An asparagine in a loop of the target, a bacterial muconolactone isomerase domain-containing protein, lies where CDR2 and CDR3 of the starting nanobody meet. An arginine follows it in the loop, and nearby helices and strands supply a patch of hydrophobic side chains. All structures and binding effects described here are computed predictions, not measurements.

Target sequence: MQILAVSKVAQGATMEKVSEHGPHEVKHTMEAYLDGKIRNFWFQVNRPGVVFILECENEDEARSILNEQPFVDVGLMEFDVFPLQPLLPFGTLIGRKLAF

Starting nanobody: QVQLVESGGGLVQAGDSLRLSCAASGRGFSRYAMGWFRQALGKEREFVAVISGNGDWTYYTDSVKGRFTISRDNAKNTVYLQMNSLKPEDTAVYYCARKDGPLGYNPFLPKEYDYWGQGTQVTVSS

Predicted structure:
Amino acid sequence: MQILAVSKVAQGATMEKVSEHGPHEVKHTMEAYLDGKIRNFWFQVNRPGVVFILECENEDEARSILNEQPFVDVGLMEFDVFPLQPLLPFGTLIGRKLAF
Amino acid sequence: QVQLVESGGGLVQAGDSLRLSCAASGRGFSRYAMGWFRQALGKEREFVAVISGNGDWTYYTDSVKGRFTISRDNAKNTVYLQMNSLKPEDTAVYYCARKDGPLGYNPFLPKEYDYWGQGTQVTVSS
Repeated sequence: MQILAVSKVAQGATMEKVSEHGPHEVKHTMEAYLDGKIRNFWFQVNRPGVVFILECENEDEARSILNEQPFVDVGLMEFDVFPLQPLLPFGTLIGRKLAF
Repeated sequence: QVQLVESGGGLVQAGDSLRLSCAASGRGFSRYAMGWFRQALGKEREFVAVISGNGDWTYYTDSVKGRFTISRDNAKNTVYLQMNSLKPEDTAVYYCARKDGPLGYNPFLPKEYDYWGQGTQVTVSS
């Protein structure tokens, strides 16, 4: 399933500290992408942080993937996760019932 | 074409307040983060504060936290810097800047900003 993950700078973290760990975070993001764990990634426009689309089985697996990220591991970033399903009309338009 | 015009600088006494304004031209002002930087005589330009395009996220350099407030009025295409409890060390030319693209991890670096105003002088006497 796909899970939306949205980050924010953790309370008490500084942007200077986030900047210091940035290169390691980018490297781990690329590795997770090549491993098929992260399908998409963007920066947020209105706050520091990212948006990921994760490919995993459930929310617990999503948390395990995110906990491997350097920013999460050192307590600089936190993620909110939102499990996703396809839009129901897509199944209706092609004559398929979407499983939940 | 983007133009940024700062105003509100001047000569004040230590402990006084000033409010800087930066009027921006062009469309889509609310999409862009805005920053304030300052440059004292003989020093490099340094970060003061940044505000996100929608106004919901701000960040300050340590030396101004609790004294300076960045804000914006997207209806007027204007960003502000309210400077309270001014110190002689705050004496500088203050620059408004616009950041195109996401905030990323380095919103305090001048090289991350795409457009700059001409600056306004703030002088704080003891």

Residues are numbered sequentially along each chain, not by an antibody scheme. Every mutation is in the nanobody, and each variant is made from and compared with the reference, the best design up to that point.

The variant S52->K lengthens a small CDR2 residue that rests against the loop asparagine, target N46. It is strongly disfavored by the calculation, and no reliable complex is obtained. A long, charged lysine probably lacks room so close to the loop and may also be repelled by target R47.

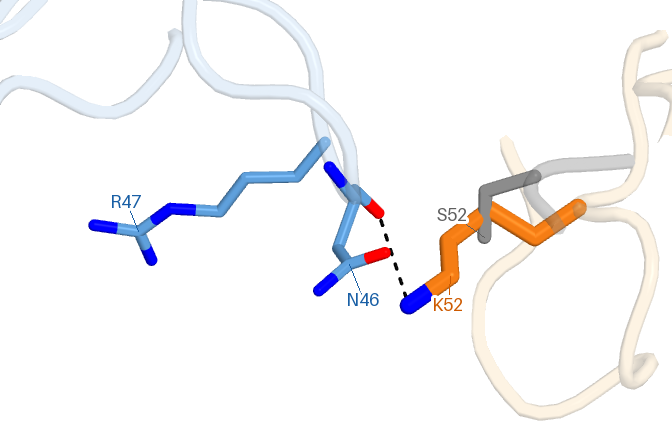
S52->K beside target N46 and R47, with the old side chain in gray, the new one in orange and target residues in blue. The close-ups each come from a single predicted structure, whose polar contacts are dashed; the text follows the consensus of the predictions, so the two can differ.

N54->L/Y59->I replaces two polar CDR2 residues. N54 contacts target N46, with a backbone hydrogen bond, while Y59 lies against target M15 and E16 and hydrogen-bonds to both, reaching M15 at its backbone. Predicted binding is greatly reduced, and the nanobody cannot be placed with confidence. Aliphatic side chains cannot form hydrogen bonds, which may explain the loss, although the two effects are not separated.

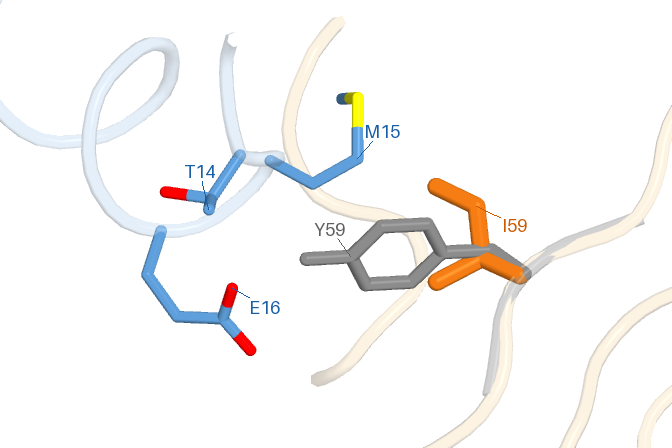
Y59->I near target T14, M15 and E16, with the variant laid onto the reference pose.

In T58->K/L103->F, the CDR2 threonine has no persistent target contact, whereas the CDR3 leucine touches target N46 and R47. The calculation disfavors the pair. K58 likewise finds no lasting partner, and F103 spreads across target V45, N46, R47 and P48. The broader contact does not explain the result; either the ring's bulk or the added charge could be responsible.

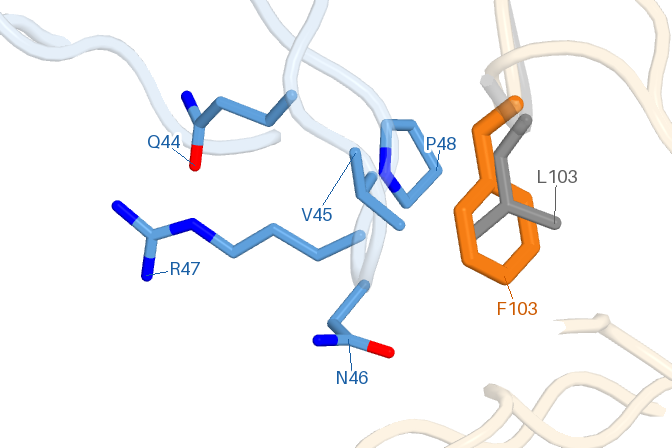
L103->F against the target loop from Q44 to P48.

Y105->R alters the CDR3 tyrosine that sits among target V18, F43, F71 and M77. A large reduction in predicted binding follows, with no dependable bound arrangement. These hydrophobic neighbors suit an aromatic ring and presumably offer little compensation for taking a charged group out of water.

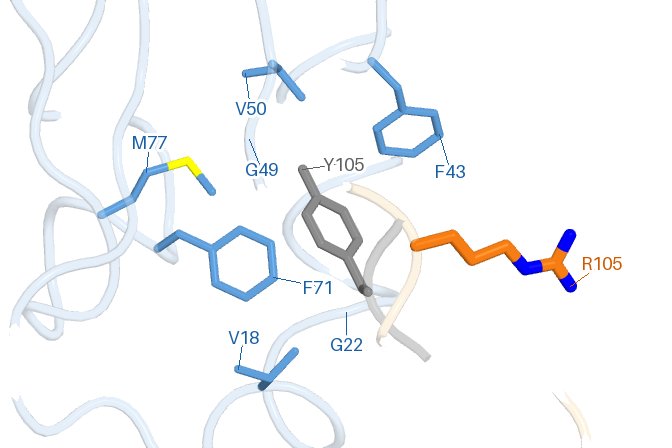
Y105->R with target V18, F43, F71 and M77.

S52->K/L103->F combines mutations at two positions that both touch target N46, with L103 also reaching R47. This variant is heavily disfavored by the calculation, and its placement is uncertain. Because S52->K has a similar effect alone, the lysine probably suffices to explain it, and the phenylalanine provides no rescue.

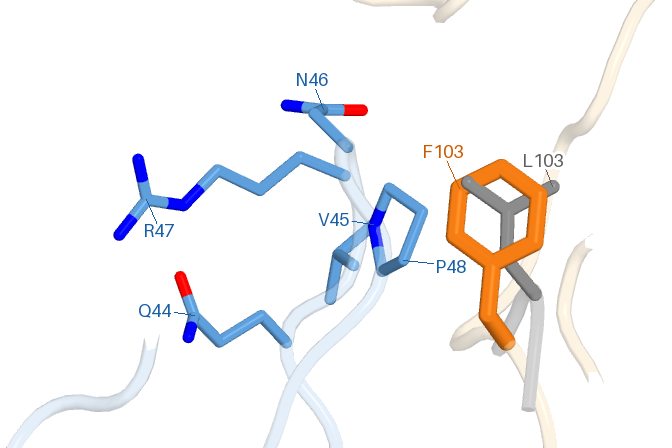
L103->F beside target V45, N46, R47 and P48.

Y59->H/L103->R changes the tyrosine bonded to target M15 and E16 and the leucine lying on target N46 and R47. Predicted binding is reduced. The nanobody shifts, bringing H59 against target Q11 and A13, with a hydrogen bond to the A13 backbone, while R103 has no stable contact. Binder G53 and N54 lose their backbone hydrogen bonds to target N46, and the new contacts apparently fail to replace the original hold.

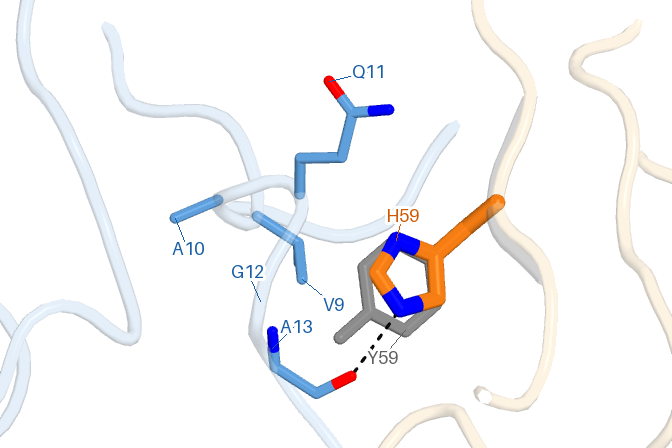
Y59->H near target V9, Q11 and A13, with the old binder laid onto the new pose.

S52->H/Y105->H places histidines at the serine next to target N46 and at the tyrosine surrounded by target V18, F43, F71 and M77. The calculation strongly disfavors this variant and yields no trustworthy pose. Histidine may be too bulky at the first site, too small and polar at the second, or both.

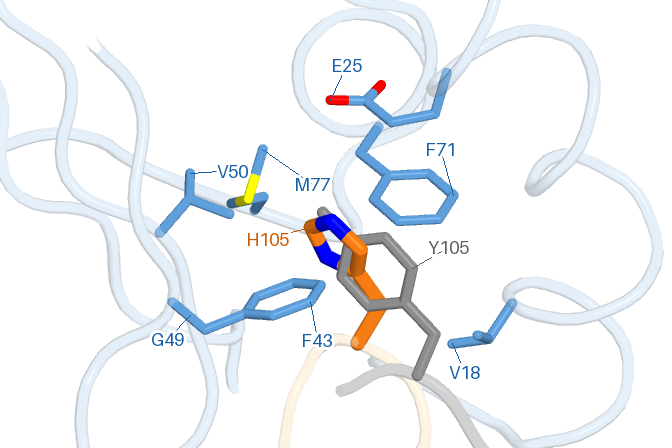
Y105->H with target V18, F43, V50, F71 and M77.

N106->F puts an aromatic ring in place of a CDR3 asparagine that hydrogen-bonds to target S19. The mutation is disfavored by the calculation. In a shifted pose, F106 lies among target V9, A13, V18, F71 and L76, but the hydrogen bonds from binder G53 to target N46 and from binder Y59 to target M15 disappear. The ring seems to gain its hydrophobic surroundings at the expense of CDR2.

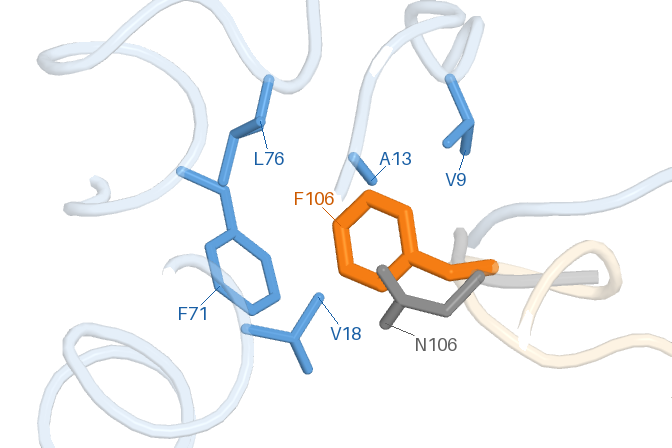
N106->F among target V9, A13, V18, F71 and L76, with the old binder laid onto the new pose.

Y105->A trims the side chain facing target V18, F43, F71 and M77 to a methyl group. Predicted binding is sharply reduced. A105 keeps no regular contact with the target, and binder Y59 no longer rests on target E16. Since no charge is introduced, the result suggests that filling this hydrophobic patch matters in itself.

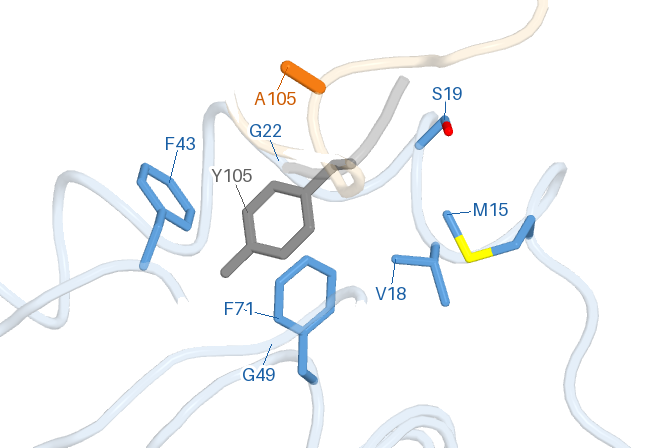
Y105->A facing target V18, F43 and F71.

L103->K/G104->P changes adjacent CDR3 residues, the leucine on target N46 and R47 and a glycine that only grazes target M15, F43 and P48. Predicted binding is much reduced, and no well-defined complex emerges. Lysine would bring positive charge near target R47, and proline restricts the backbone, so either could unsettle the loop.

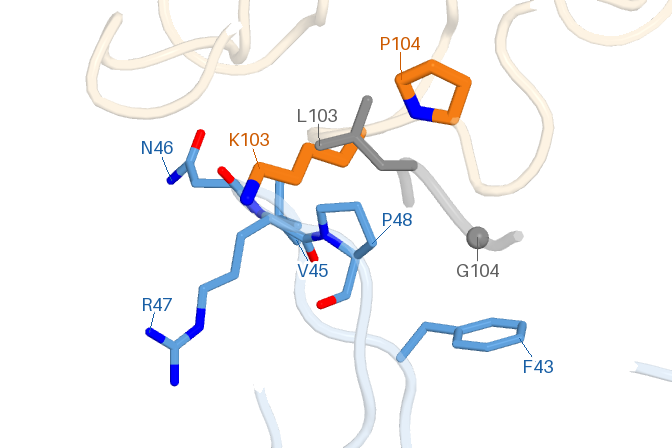
L103->K/G104->P near target F43, N46, R47 and P48, with the variant laid onto the reference pose.

Y59->L/F108->V exchanges two aromatic residues for smaller aliphatic ones. Both rings lie against target M15 and E16, and F108, in CDR3, also meets target S19. The combination is disfavored by the calculation. L59 has no consistent partner and V108 retains only target M15, while binder W57 and P107 lose that methionine and binder N106 loses its bond to target S19. Some contacts form elsewhere, but they seem not to offset the poorer coverage of this helix.

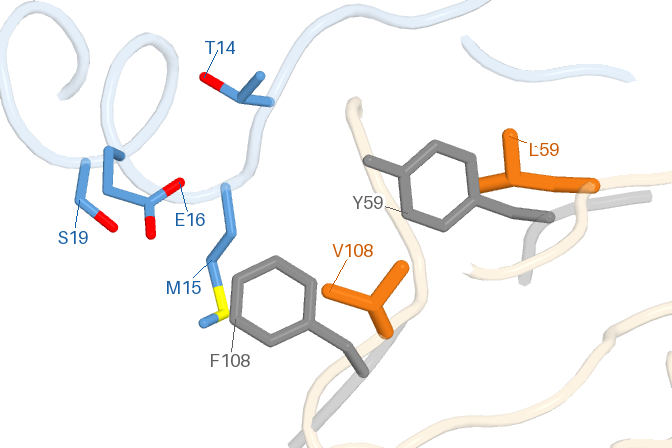
Y59->L/F108->V beside target T14, M15, E16 and S19.

In Y59->N/G104->M, the tyrosine bonded to target M15 and E16 is shortened, and the glycine skimming target M15, F43 and P48 acquires a long side chain. Predicted binding is reduced. N59 makes no lasting contact. M104 reaches target V18, F43, P48, G49, F71 and M77, but binder Y105 gives up V18, F71 and M77. The methionine thus appears to compete with Y105 for the same patch.

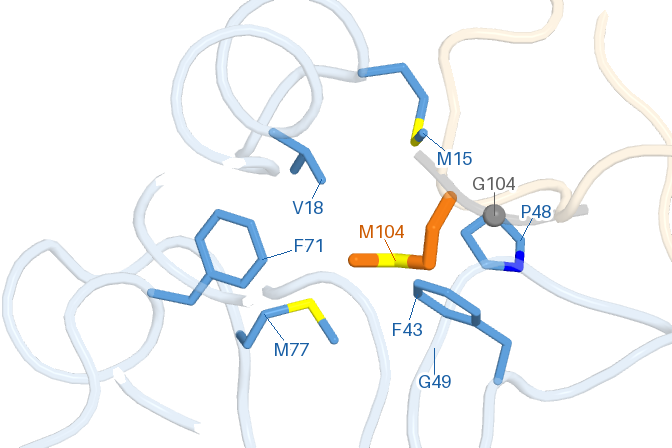
G104->M among target V18, F43, P48, F71 and M77.

N54->D converts the CDR2 asparagine that touches target N46, and shares a backbone hydrogen bond with it, into an acid of nearly the same shape. The mutation is favored by the calculation, and this variant becomes the reference. D54 stays against target N46 and forms a salt bridge with target R47, while binder L103 gains a main-chain hydrogen bond with target V45. Charge complementarity without added bulk is the likely benefit.

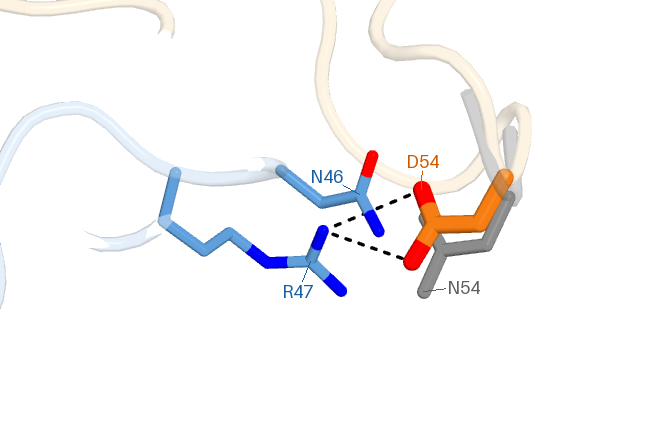
N54->D beside target N46 and R47.

D54->N/F108->Y neutralizes the aspartate paired with target R47 and adds a hydroxyl to the ring on target M15, E16 and S19. Relative to the new reference, predicted binding is reduced. Y108 keeps those neighbors and hydrogen-bonds to target S19, but the salt bridge and the bond between binder L103 and target V45 are gone. The reversion could account for the result, leaving the tyrosine's own effect unresolved.

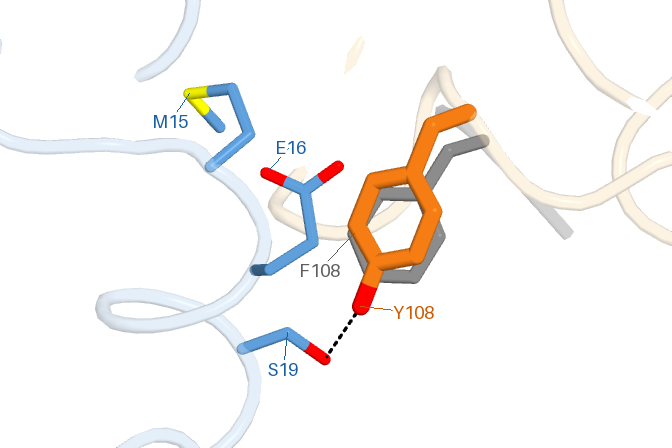
F108->Y against target M15, E16 and S19.

D54->S substitutes a small, neutral hydroxyl side chain for the aspartate that contacts target N46 and R47. The calculation disfavors it. S54 touches target N46 and has a backbone hydrogen bond to it, yet the salt bridge and the main-chain bond to target V45 are again lost. With both serine and asparagine falling short of aspartate, negative charge seems to matter beyond polarity alone.

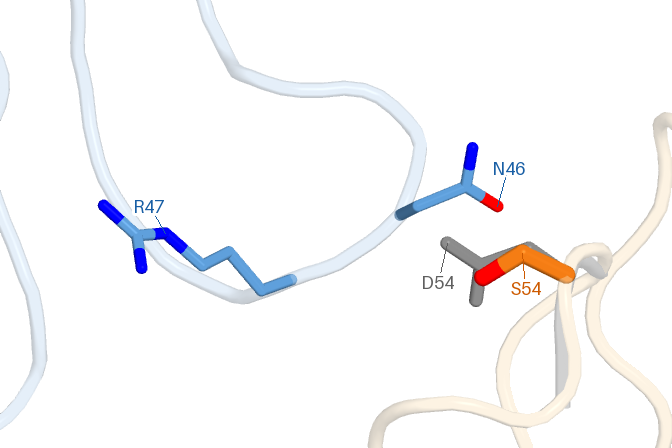
D54->S next to target N46 and R47.

L103->I/F108->L makes two hydrophobic exchanges in CDR3. In the reference, L103 lies along target N46, R47 and P48 and bonds to the V45 backbone, while F108 covers target M15, E16 and S19. Predicted binding is improved, and both mutations join D54 in the reference. I103 preserves the leucine's contacts, and L108 keeps target M15 and E16. Binder D54 gains a hydrogen bond to target N46, and binder Y105 gains contact with target E25 and a backbone hydrogen bond to target S19. The reshaped side chains may let their neighbors settle closer, though neither mutation can be credited alone.

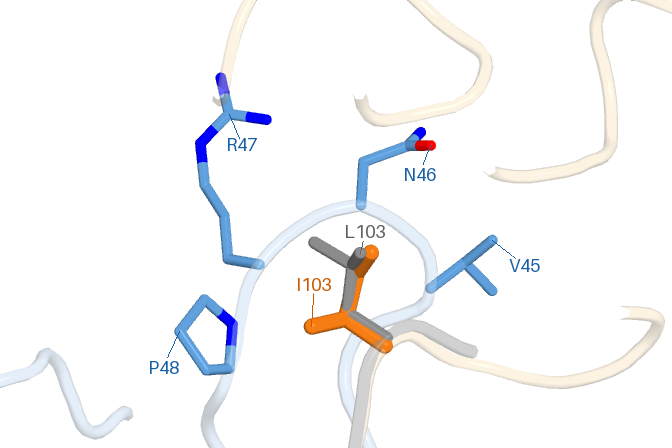
L103->I along target V45, N46, R47 and P48.

S52->R/Y59->W enlarges both the serine beside target N46 and the tyrosine bonded to target M15 and E16. The pair is strongly disfavored by the calculation, which finds no convincing placement. Arginine may crowd the loop, as proposed for lysine and histidine, and tryptophan lacks the tyrosine hydroxyl.

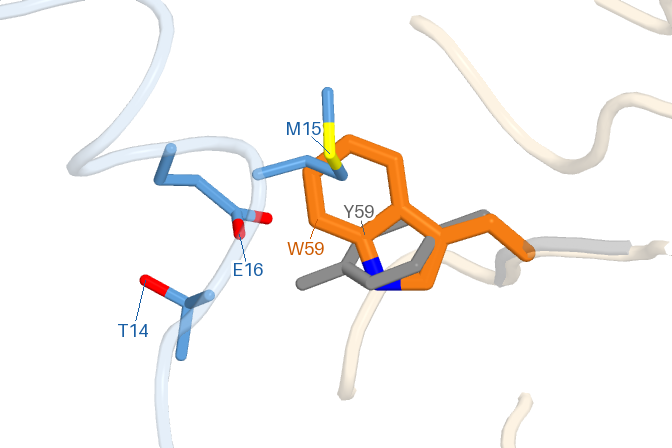
Y59->W near target T14, M15 and E16, with the variant laid onto the reference pose.

P107->K replaces the CDR3 proline resting on target M15. Predicted binding is greatly reduced, and the bound geometry is uncertain. Proline probably both shapes the loop and offers the methionine a compact nonpolar surface, roles that a flexible, charged lysine would fill poorly.

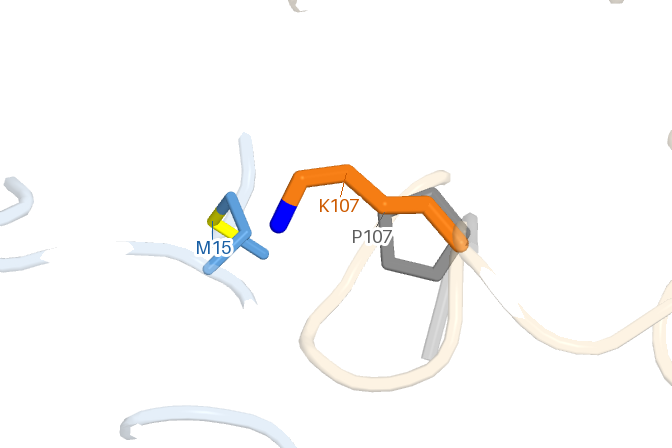
P107->K beside target M15, with the variant laid onto the reference pose.

D56->S/Y105->M changes a CDR2 aspartate with no regular target contact and the tyrosine that now touches target V18, E25, V26, F43, V50, F71 and M77. This variant is disfavored by the calculation. S56 only brushes target N46, to which binder D54 loses its backbone hydrogen bond. M105 contacts target V18, G22, F43 and F71 and keeps the backbone bond to S19. Methionine appears to fill the patch less completely, although the serine may contribute to the loss.

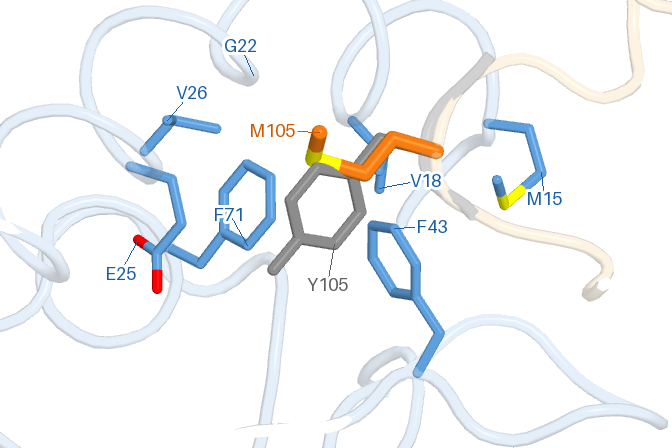
Y105->M with target V18, G22, E25, V26, F43 and F71.

The best design overall carries N54->D/L103->I/F108->L. Its predicted binding is greatly improved over the start, and its interface is modelled with confidence.

Final nanobody: QVQLVESGGGLVQAGDSLRLSCAASGRGFSRYAMGWFRQALGKEREFVAVISGDGDWTYYTDSVKGRFTISRDNAKNTVYLQMNSLKPEDTAVYYCARKDGPIGYNPLLPKEYDYWGQGTQVTVSS

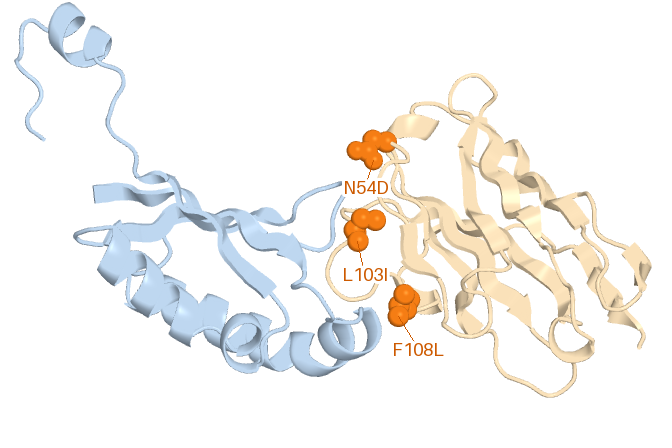
The final complex, with the target in pale blue, the nanobody in pale orange and the side chains of N54->D/L103->I/F108->L as orange spheres.

The predictions favor a binder that holds three neighboring parts of this target together. At the target loop from V45 to P48, they favor a small serine at binder position 52, aspartate at 54 and an aliphatic residue at 103, supported by G53 and W57. The aspartate suits the positive charge of target R47, although in the final model its contacts are with N46. The hydrophobic patch around target V18, F43, F71 and M77 is best served by tyrosine at binder position 105, with glycine at 104 leaving it room. Along the target helix bearing M15, E16 and S19, the preferred binder residues are Y59 and N106 for hydrogen bonds and P107 and a hydrophobic residue at 108 for packing, with leucine favored there in combination with I103.

The calculations argue against bulk at binder position 52, loss of the acid at 54 and replacement of either tyrosine, although Y59 is only ever changed alongside another residue. Every variant that adds lysine or arginine is disfavored, as are those in which a larger hydrophobic side chain gains contacts by displacing existing ones.